Design review of a minibinder against a Streptomyces OmpR/PhoB-type domain

The starting design is an 86-residue minibinder that lays two helices against its target, an OmpR/PhoB-type domain-containing protein from Streptomyces. All structures and outcomes here are computed, and no binding has been measured.

Target sequence: MRYAILGITQAEDDQGTVIPVGGPHVRALLTALALRPGRVTAPETSIDEVWSDAPPQDAPAALQALVGRLRRTVGRDAIVSAPGGYRLTATEDDVDLFVFERLVREGTTALDRGDPATPATPPPPATPPPPQHPNPQTAPATSAPASHPS

Starting design: MTSDEEFETFLERFRKSYNKFSKYVRKYADERDDEDSPLIIAKIKIVRRSIKSVLKAVEDYEDEADEIRAYLKFFDAMLKRLKKRR

Here is the predicted structure of the unmutated complex.
């Protein structure tokens, strides 16, 4: 199971099928747990992050209900009850925000190695090699609208 | 294989993630008065940290550096808007 939180929060199964997470509070809970993949989040922290200044009358019970809904959506084993609260069964590699952070770390490390790839024919200083994709029509309109594989 | 290909592949993937997230953040800031603000602020802070790392790595490429600075200015403006509502 992978979790996309760099937009409207959703899950993806191992085959890449998108699993929508219904309800803003259920999405908020998944987001809160996915920001700390594999770590226990205290119920009070989950309550604060899901509801902010407007907790329901019985916030612990409302949280348990959200956990139940989330388990039905992403699988029973995806959310573990542990001493001190709830944990998402995931690593950083399962969460797109942290995959993005790793992409940046690895990409910038490659650039920093002063790459002998300091281009053998340097591009004009004002115009590095054109990205293959900034079609100003925003337009992977014809050439794979799903050109955002992740 | 080559550093040019690695650089362009990196920037392509980086821009795709940035475009998706910045679109979401803009819509969120425009439409919501907002109960979800702590979570989106946390995401913005993590993304912004990564963008600063990219800026440092591309600082010798004037066009890319200008592009990445614009990304930082966008998120700084969004953080101000979202924090002001709190």
């Amino acid at each position: 199971m992978r979790y996309a939180i760099l937009g409207i929060t959703q899950a993806e199964d191992d085959q890449g099928t998108v699993i929508p997470v219904g309800g803003p509070h259920v999405r908020a809970l998944l987001t809160a747990l996915a920001l700390r993949p594999g770590r226990v989040t205290a119920p009070e922290t989950s309550i604060d992050e899901v509801w902010s200044d407007a907790p329901p009358q019985d916030a612990p019970a409302a949280l348990q209900a959200l956990v139940g809904r989330l388990r039905r959506t992403v699988g029973r084993d995806a959310i573990v009850s542990a001493p001190g609260g709830y944990r998402l069964t995931a690593t950083e590699d399962d969460v797109d925000l942290f995959v993005f952070e790793r992409l940046v770390r690895e990409g910038t490390t490659a650039l920093d190695r002063g790459d002998p790839a300091t281009p053998a024919t340097p591009p004009p200083p004002a115009t590095p090699p054109p990205p293959q994709h900034p079609n100003p029509q925003t337009a992977p309109a014809t050439s794979a609208p799903a050109s955002h594989p992740s | 294989m080559t550093s040019d290909e690695e650089f362009e592949t990196f920037l392509e993937r980086f821009r795709k993630s940035y475009n998706k997230f910045s679109k979401y953040v803009r819509k969120y800031a425009d439409e919501r008065d907002d109960e979800d603000s702590p979570l989106i602020i946390a995401k913005i802070k993590i993304v912004r940290r990564s963008i600063k790392s990219v800026l440092k790595a591309v600082e010798d490429y004037e066009d890319e550096a200008d592009e990445i600075r614009a990304y930082l200015k966008f998120f700084d403006a969004m953080l101000k808007r979202l924090k002001k509502r709190r």

On the binder's first helix, F7, F10, R13, F14 and S17 follow a helical stretch of the target that presents F100, L103, V104, G107 and L111. Binder F21 and Y24 continue onto the target's L6, G7 and I8 loop. On the second helix, L39 sits among target A28, T31, A32 and E49, and K43 hydrogen bonds to the backbone of target I5. Binder I46, V47, S50, V54 and A57 cover target L97, F98, F100, V104 and T108, while binder R49 pairs with target E101. Each mutant is built on the best design so far, called the baseline, and compared with it. Replacements always refer to the binder.

The first mutant, E12R+I46R, ranks better and becomes the baseline. R46 keeps the isoleucine's packing against target L97 and F98 and adds a salt bridge to target E101. Position 12 has no lasting contact before or after. Arginine's long stem and charged tip plausibly suit a hydrophobic patch with an acidic edge, although the two replacements are not tested separately.

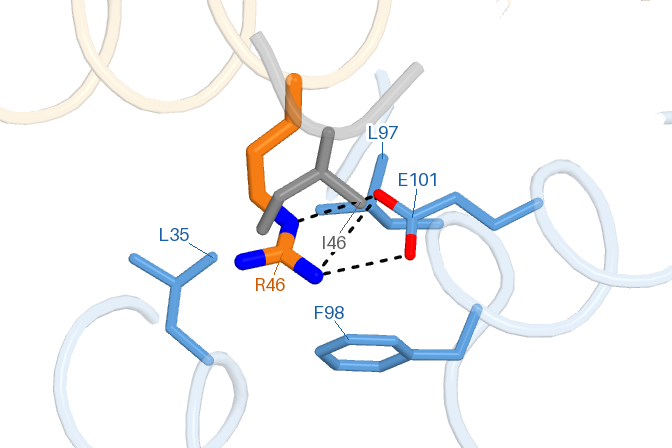
I46R beside target L35, L97, F98 and E101, with the old side chain in gray, the new one in orange and target residues in blue. Here and below, any dashes link polar atoms that lie close in one sampled model; the discussion ignores those that don't recur across predictions.

S3N+R46Y ranks worse and is dropped. The tyrosine still covers target L97 and F98 and also reaches L35, but the salt bridge is gone. At binder position 3, a hydrogen bond moves from the backbone of target D115 to that of G114. Losing the charge at 46 may cost more than the extra packing returns, though S3N could contribute.

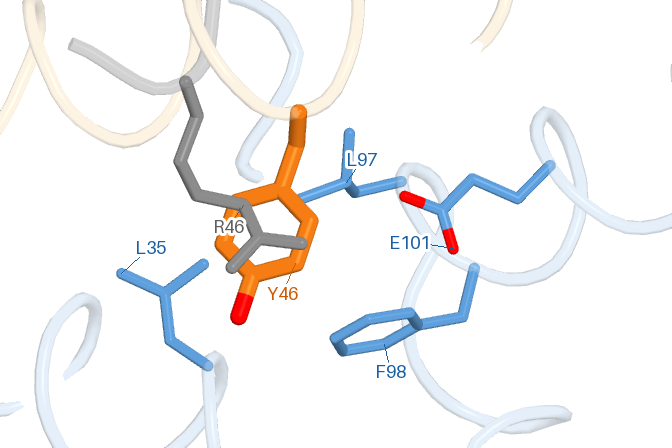
R46Y with target L35, L97, F98 and E101.

S3Q leaves the ranking about where it is and is not kept. The pose shifts, and the glutamine bonds to the target backbone at A110 instead of D115, apparently an even trade.

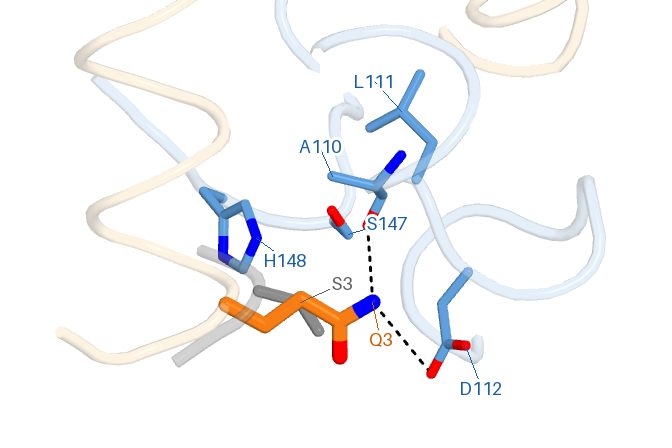
S3Q near target A110, L111 and D112.

R13Q+R46K ranks about level with the baseline, which stays. Q13 rests on target L103 as the arginine does. K46 lies against target L35, L97 and F98 without a salt bridge to E101. That particular bridge therefore seems dispensable, and a long, positively charged side chain at 46 may be enough.

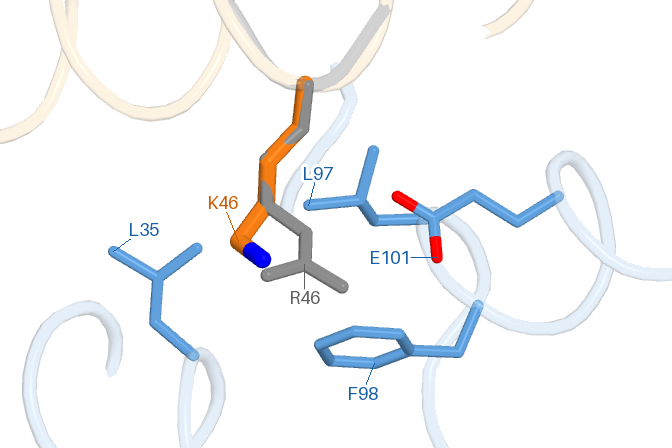
R46K with target L35, L97, F98 and E101.

With F10L+V47L, the design ranks far worse, and neither replacement is retained. Binder F10 spans target L103, V104 and G107, whereas leucine reaches only V104. Position 47 moves from target F100 to L6. In the shifted pose, binder F14 also loses target V104, while binder Y61 picks up target P123. Thinner packing over the target's hydrophobic helix is the likely cause, and either replacement could be responsible.

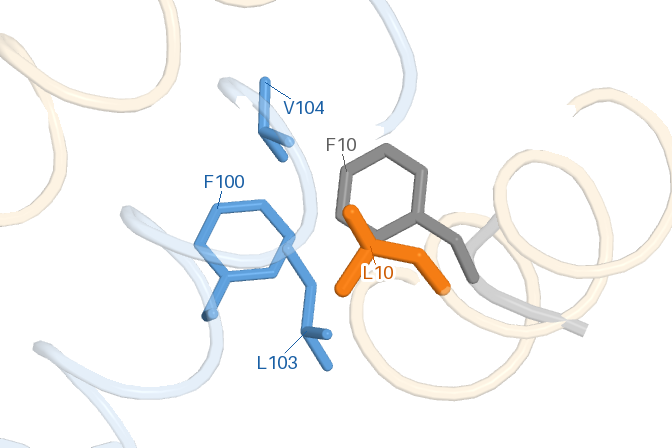
F10L against target F100, L103 and V104.

R13E makes no real difference to the ranking and is set aside. Glutamate leans on target L103 just as arginine and glutamine do, suggesting that this contact uses the side chain's carbon stem and cares little about charge.

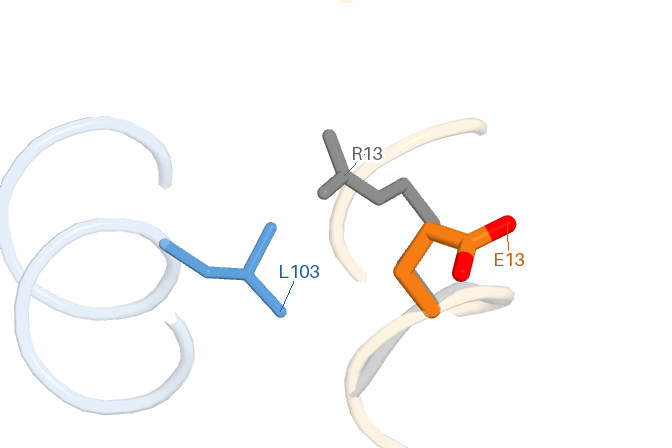
R13E next to target L103.

L39I ranks worse, so the leucine stays. Both side chains touch target A28, T31 and E49, and the shifted pose even brings binder K43 onto target T31 and binder A57 onto target L111. The contacts do not explain the decline. Isoleucine branches closer to the backbone, which may fit this helical site less comfortably.

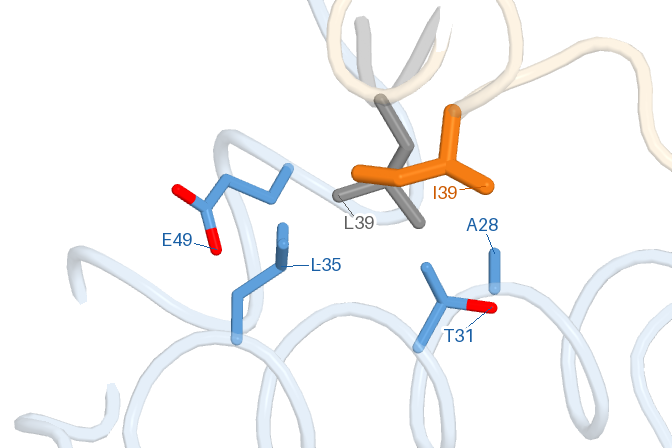
L39I among target A28, T31, L35 and E49.

The S17Y+K43D mutant ranks far worse and is discarded. In the baseline, S17 touches target F100, and K43 both lies against target I5 and bonds to its backbone. The mutant cannot be placed reliably, so its contacts are unknown. Aspartate lacks lysine's reach and its hydrogen bond donor, which could explain the loss, but this pair alone cannot assign the blame.

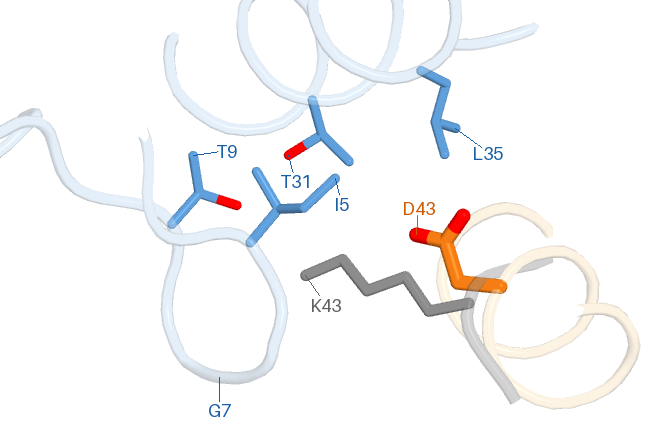
K43D overlaid on the baseline pose, near target I5, G7, T31 and L35.

D34S ranks much the same as the baseline and is not adopted. Neither side chain at this loop position stays in contact with the target. Binder A57 gains target L111 as the pose moves, with no evident benefit.

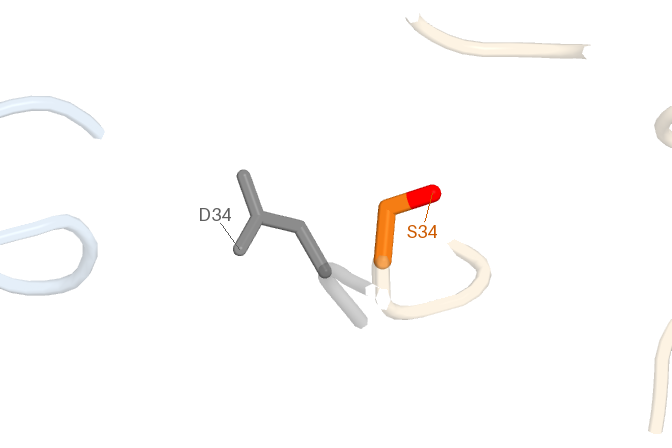
D34S, with no target residue near enough to draw.

F10L+S53Y ranks far worse and is rejected. S53 only grazes target V104 and T108, while the tyrosine hydrogen bonds to target R105. Once again, L10 gives up target L103 and G107, and binder F14 comes off target V104. The same losses in both F10L mutants suggest that the aromatic ring matters, although F10L is never tested alone.

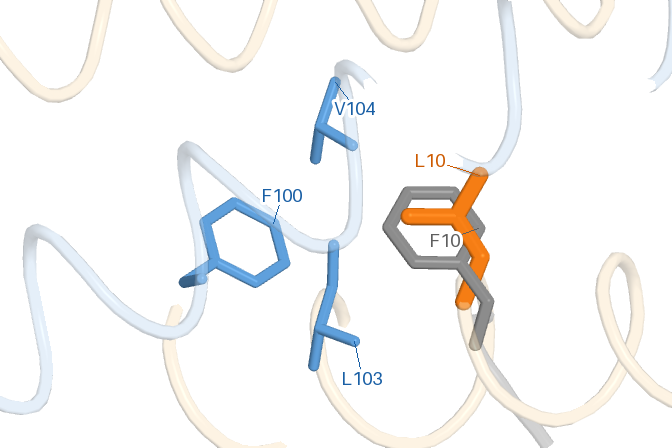
F10L with target F100, L103 and V104.

The ranking holds about steady with S3A, and the baseline is unchanged. Alanine loses the hydrogen bond to the backbone of target D115 and finds no lasting substitute, so that bond appears to contribute little.

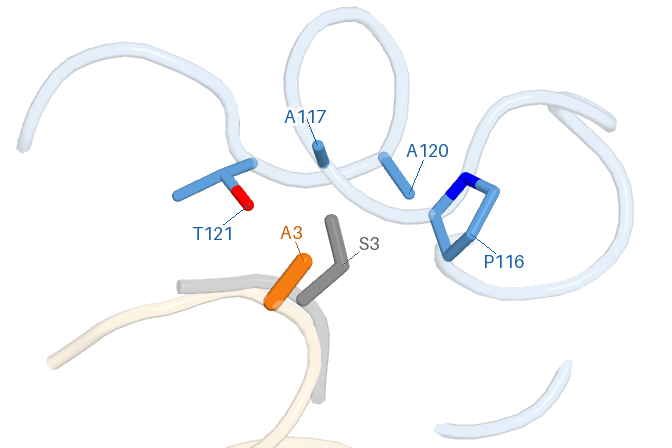
S3A near target P116, A117, A120 and T121.

Y24H ranks on a par with the baseline and is not carried forward. Histidine covers target G7 and I8 as tyrosine does, so a smaller ring seems adequate on this loop. Elsewhere, binder K43 gains target T31 and binder R46 loses target L97.

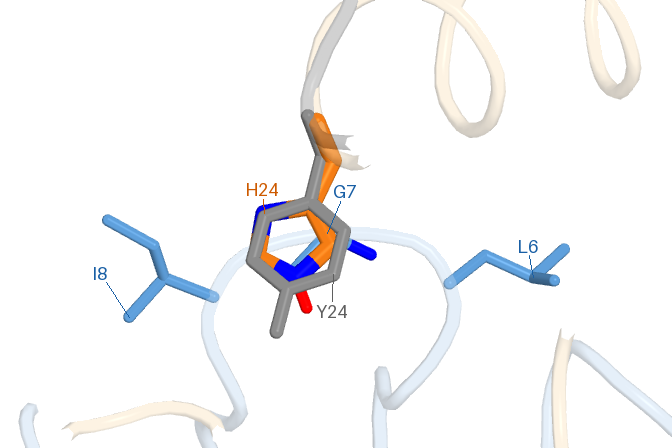
Y24H over target L6, G7 and I8.

S17Y on its own ranks better, giving a new baseline. Where serine touches only target F100, tyrosine reaches L6, F100 and L103, probably filling space between the target's loop and its hydrophobic helix. This result also points to K43D as the damaging half of S17Y+K43D.

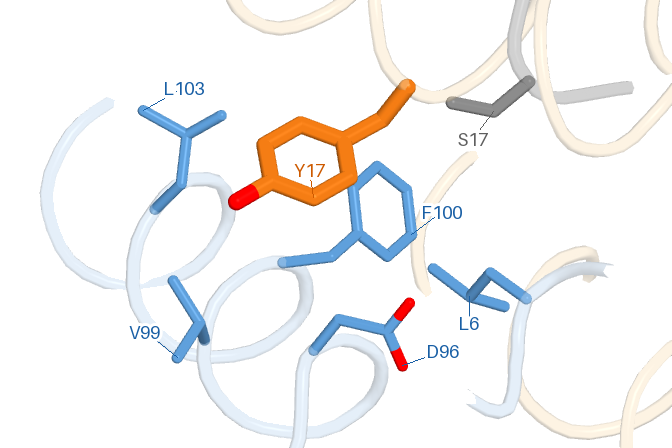
S17Y among target L6, D96, V99, F100 and L103.

Tried on this baseline, S3Q again ranks about the same and is left out. The serine now has no lasting contact, and glutamine merely brushes target D115 and T121, as fits a peripheral position.

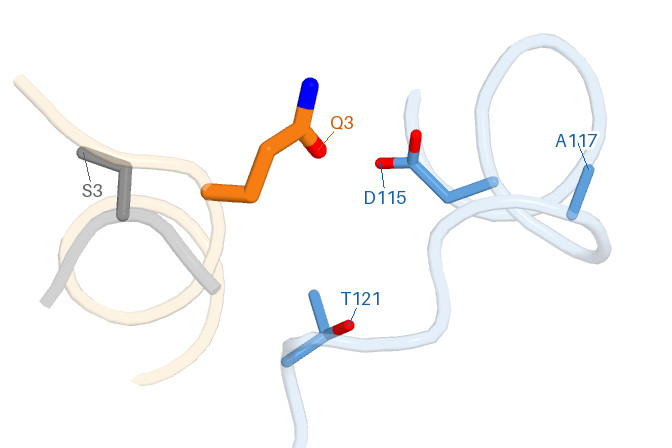
S3Q near target D115, A117 and T121.

R15L+V54N ranks far worse, and the baseline stands. The prediction settles on no trustworthy placement for this mutant. In the baseline, R15 makes no regular contact, while V54 sits on target V104. A polar amide at that hydrophobic contact is the likelier problem, though an effect of R15L cannot be excluded.

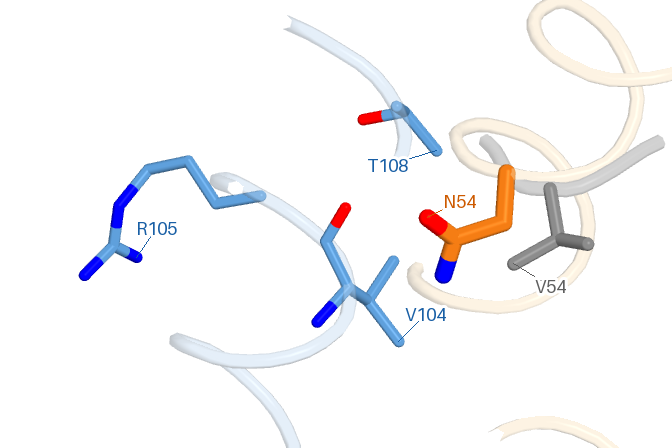
V54N overlaid on the baseline pose, beside target V104, R105 and T108.

D36P ranks better and joins the baseline. The aspartate only skims target A28, and proline has no persistent contact, so direct interactions do not account for the gain. Proline may stiffen the loop leading into the second helix, or removing a negative charge may help near the target's acidic residues.

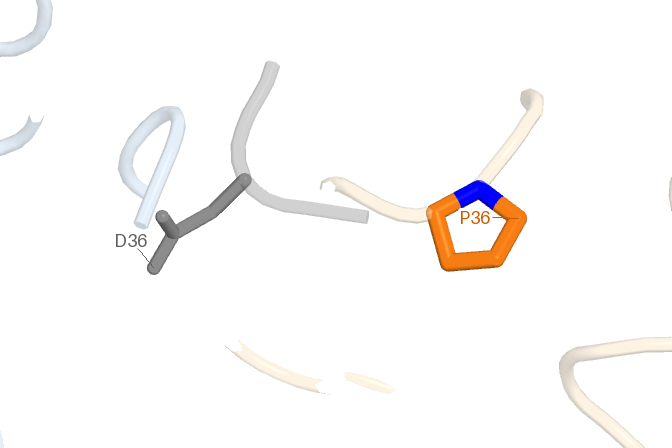
D36P, with no target residue close enough to show.

V47F produces essentially the same ranking, so valine remains. Phenylalanine keeps target F100 and adds L6. There seems to be room for a larger hydrophobic side chain here, which makes bulk at 47 an unlikely explanation for the F10L+V47L result.

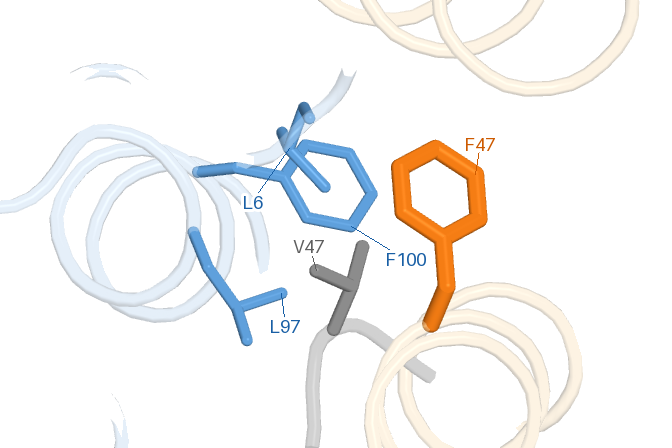
V47F with target L6, L97 and F100.

P38H ranks roughly even with the baseline and is not taken up. Histidine keeps proline's contact with target E49 and adds hydrogen bonds to that residue's backbone and to target S52. Binder D34 and P36 gain target P24 and A28 respectively, and binder E35 no longer sits near the like charge of target D53. Binder L39, however, loses target E49. These changes may offset one another.

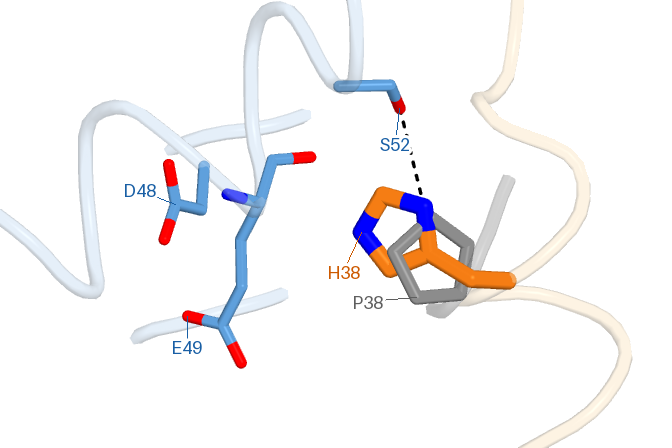
P38H beside target D48, E49 and S52.

The best design overall is E12R+S17Y+D36P+I46R. It ranks far better than the start, and its interface is predicted with confidence.

Final design: MTSDEEFETFLRRFRKYYNKFSKYVRKYADERDDEPSPLIIAKIKRVRRSIKSVLKAVEDYEDEADEIRAYLKFFDAMLKRLKKRR

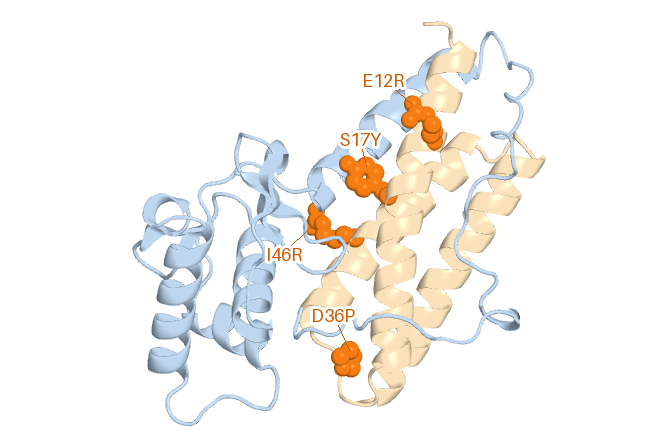
The final complex, with the target in pale blue, the binder in pale orange and side chains that differ from the start as orange spheres.

The predictions favor a binder that covers the target's hydrophobic surface at L6, F100, L103 and V104. Aromatic residues at binder positions 10, 14 and 17 appear to carry this interface, with hydrophobic support from 47 and 54, and tyrosine at 17 has the most direct evidence. On the second helix, they favor leucine at 39, lysine at 43 reaching the backbone of target I5, and arginine or lysine at 46 over target L97 and F98. Proline is favored at loop position 36.

The replacements to avoid are isoleucine at 39 and, on the evidence of paired mutants, leucine at 10, aspartate at 43, tyrosine at 46 and asparagine at 54. Binder positions 3, 13, 24, 34 and 38 tolerate the single replacements tried. Extra hydrogen bonds at the rim bring no predicted gain, so hydrophobic coverage of the center deserves priority.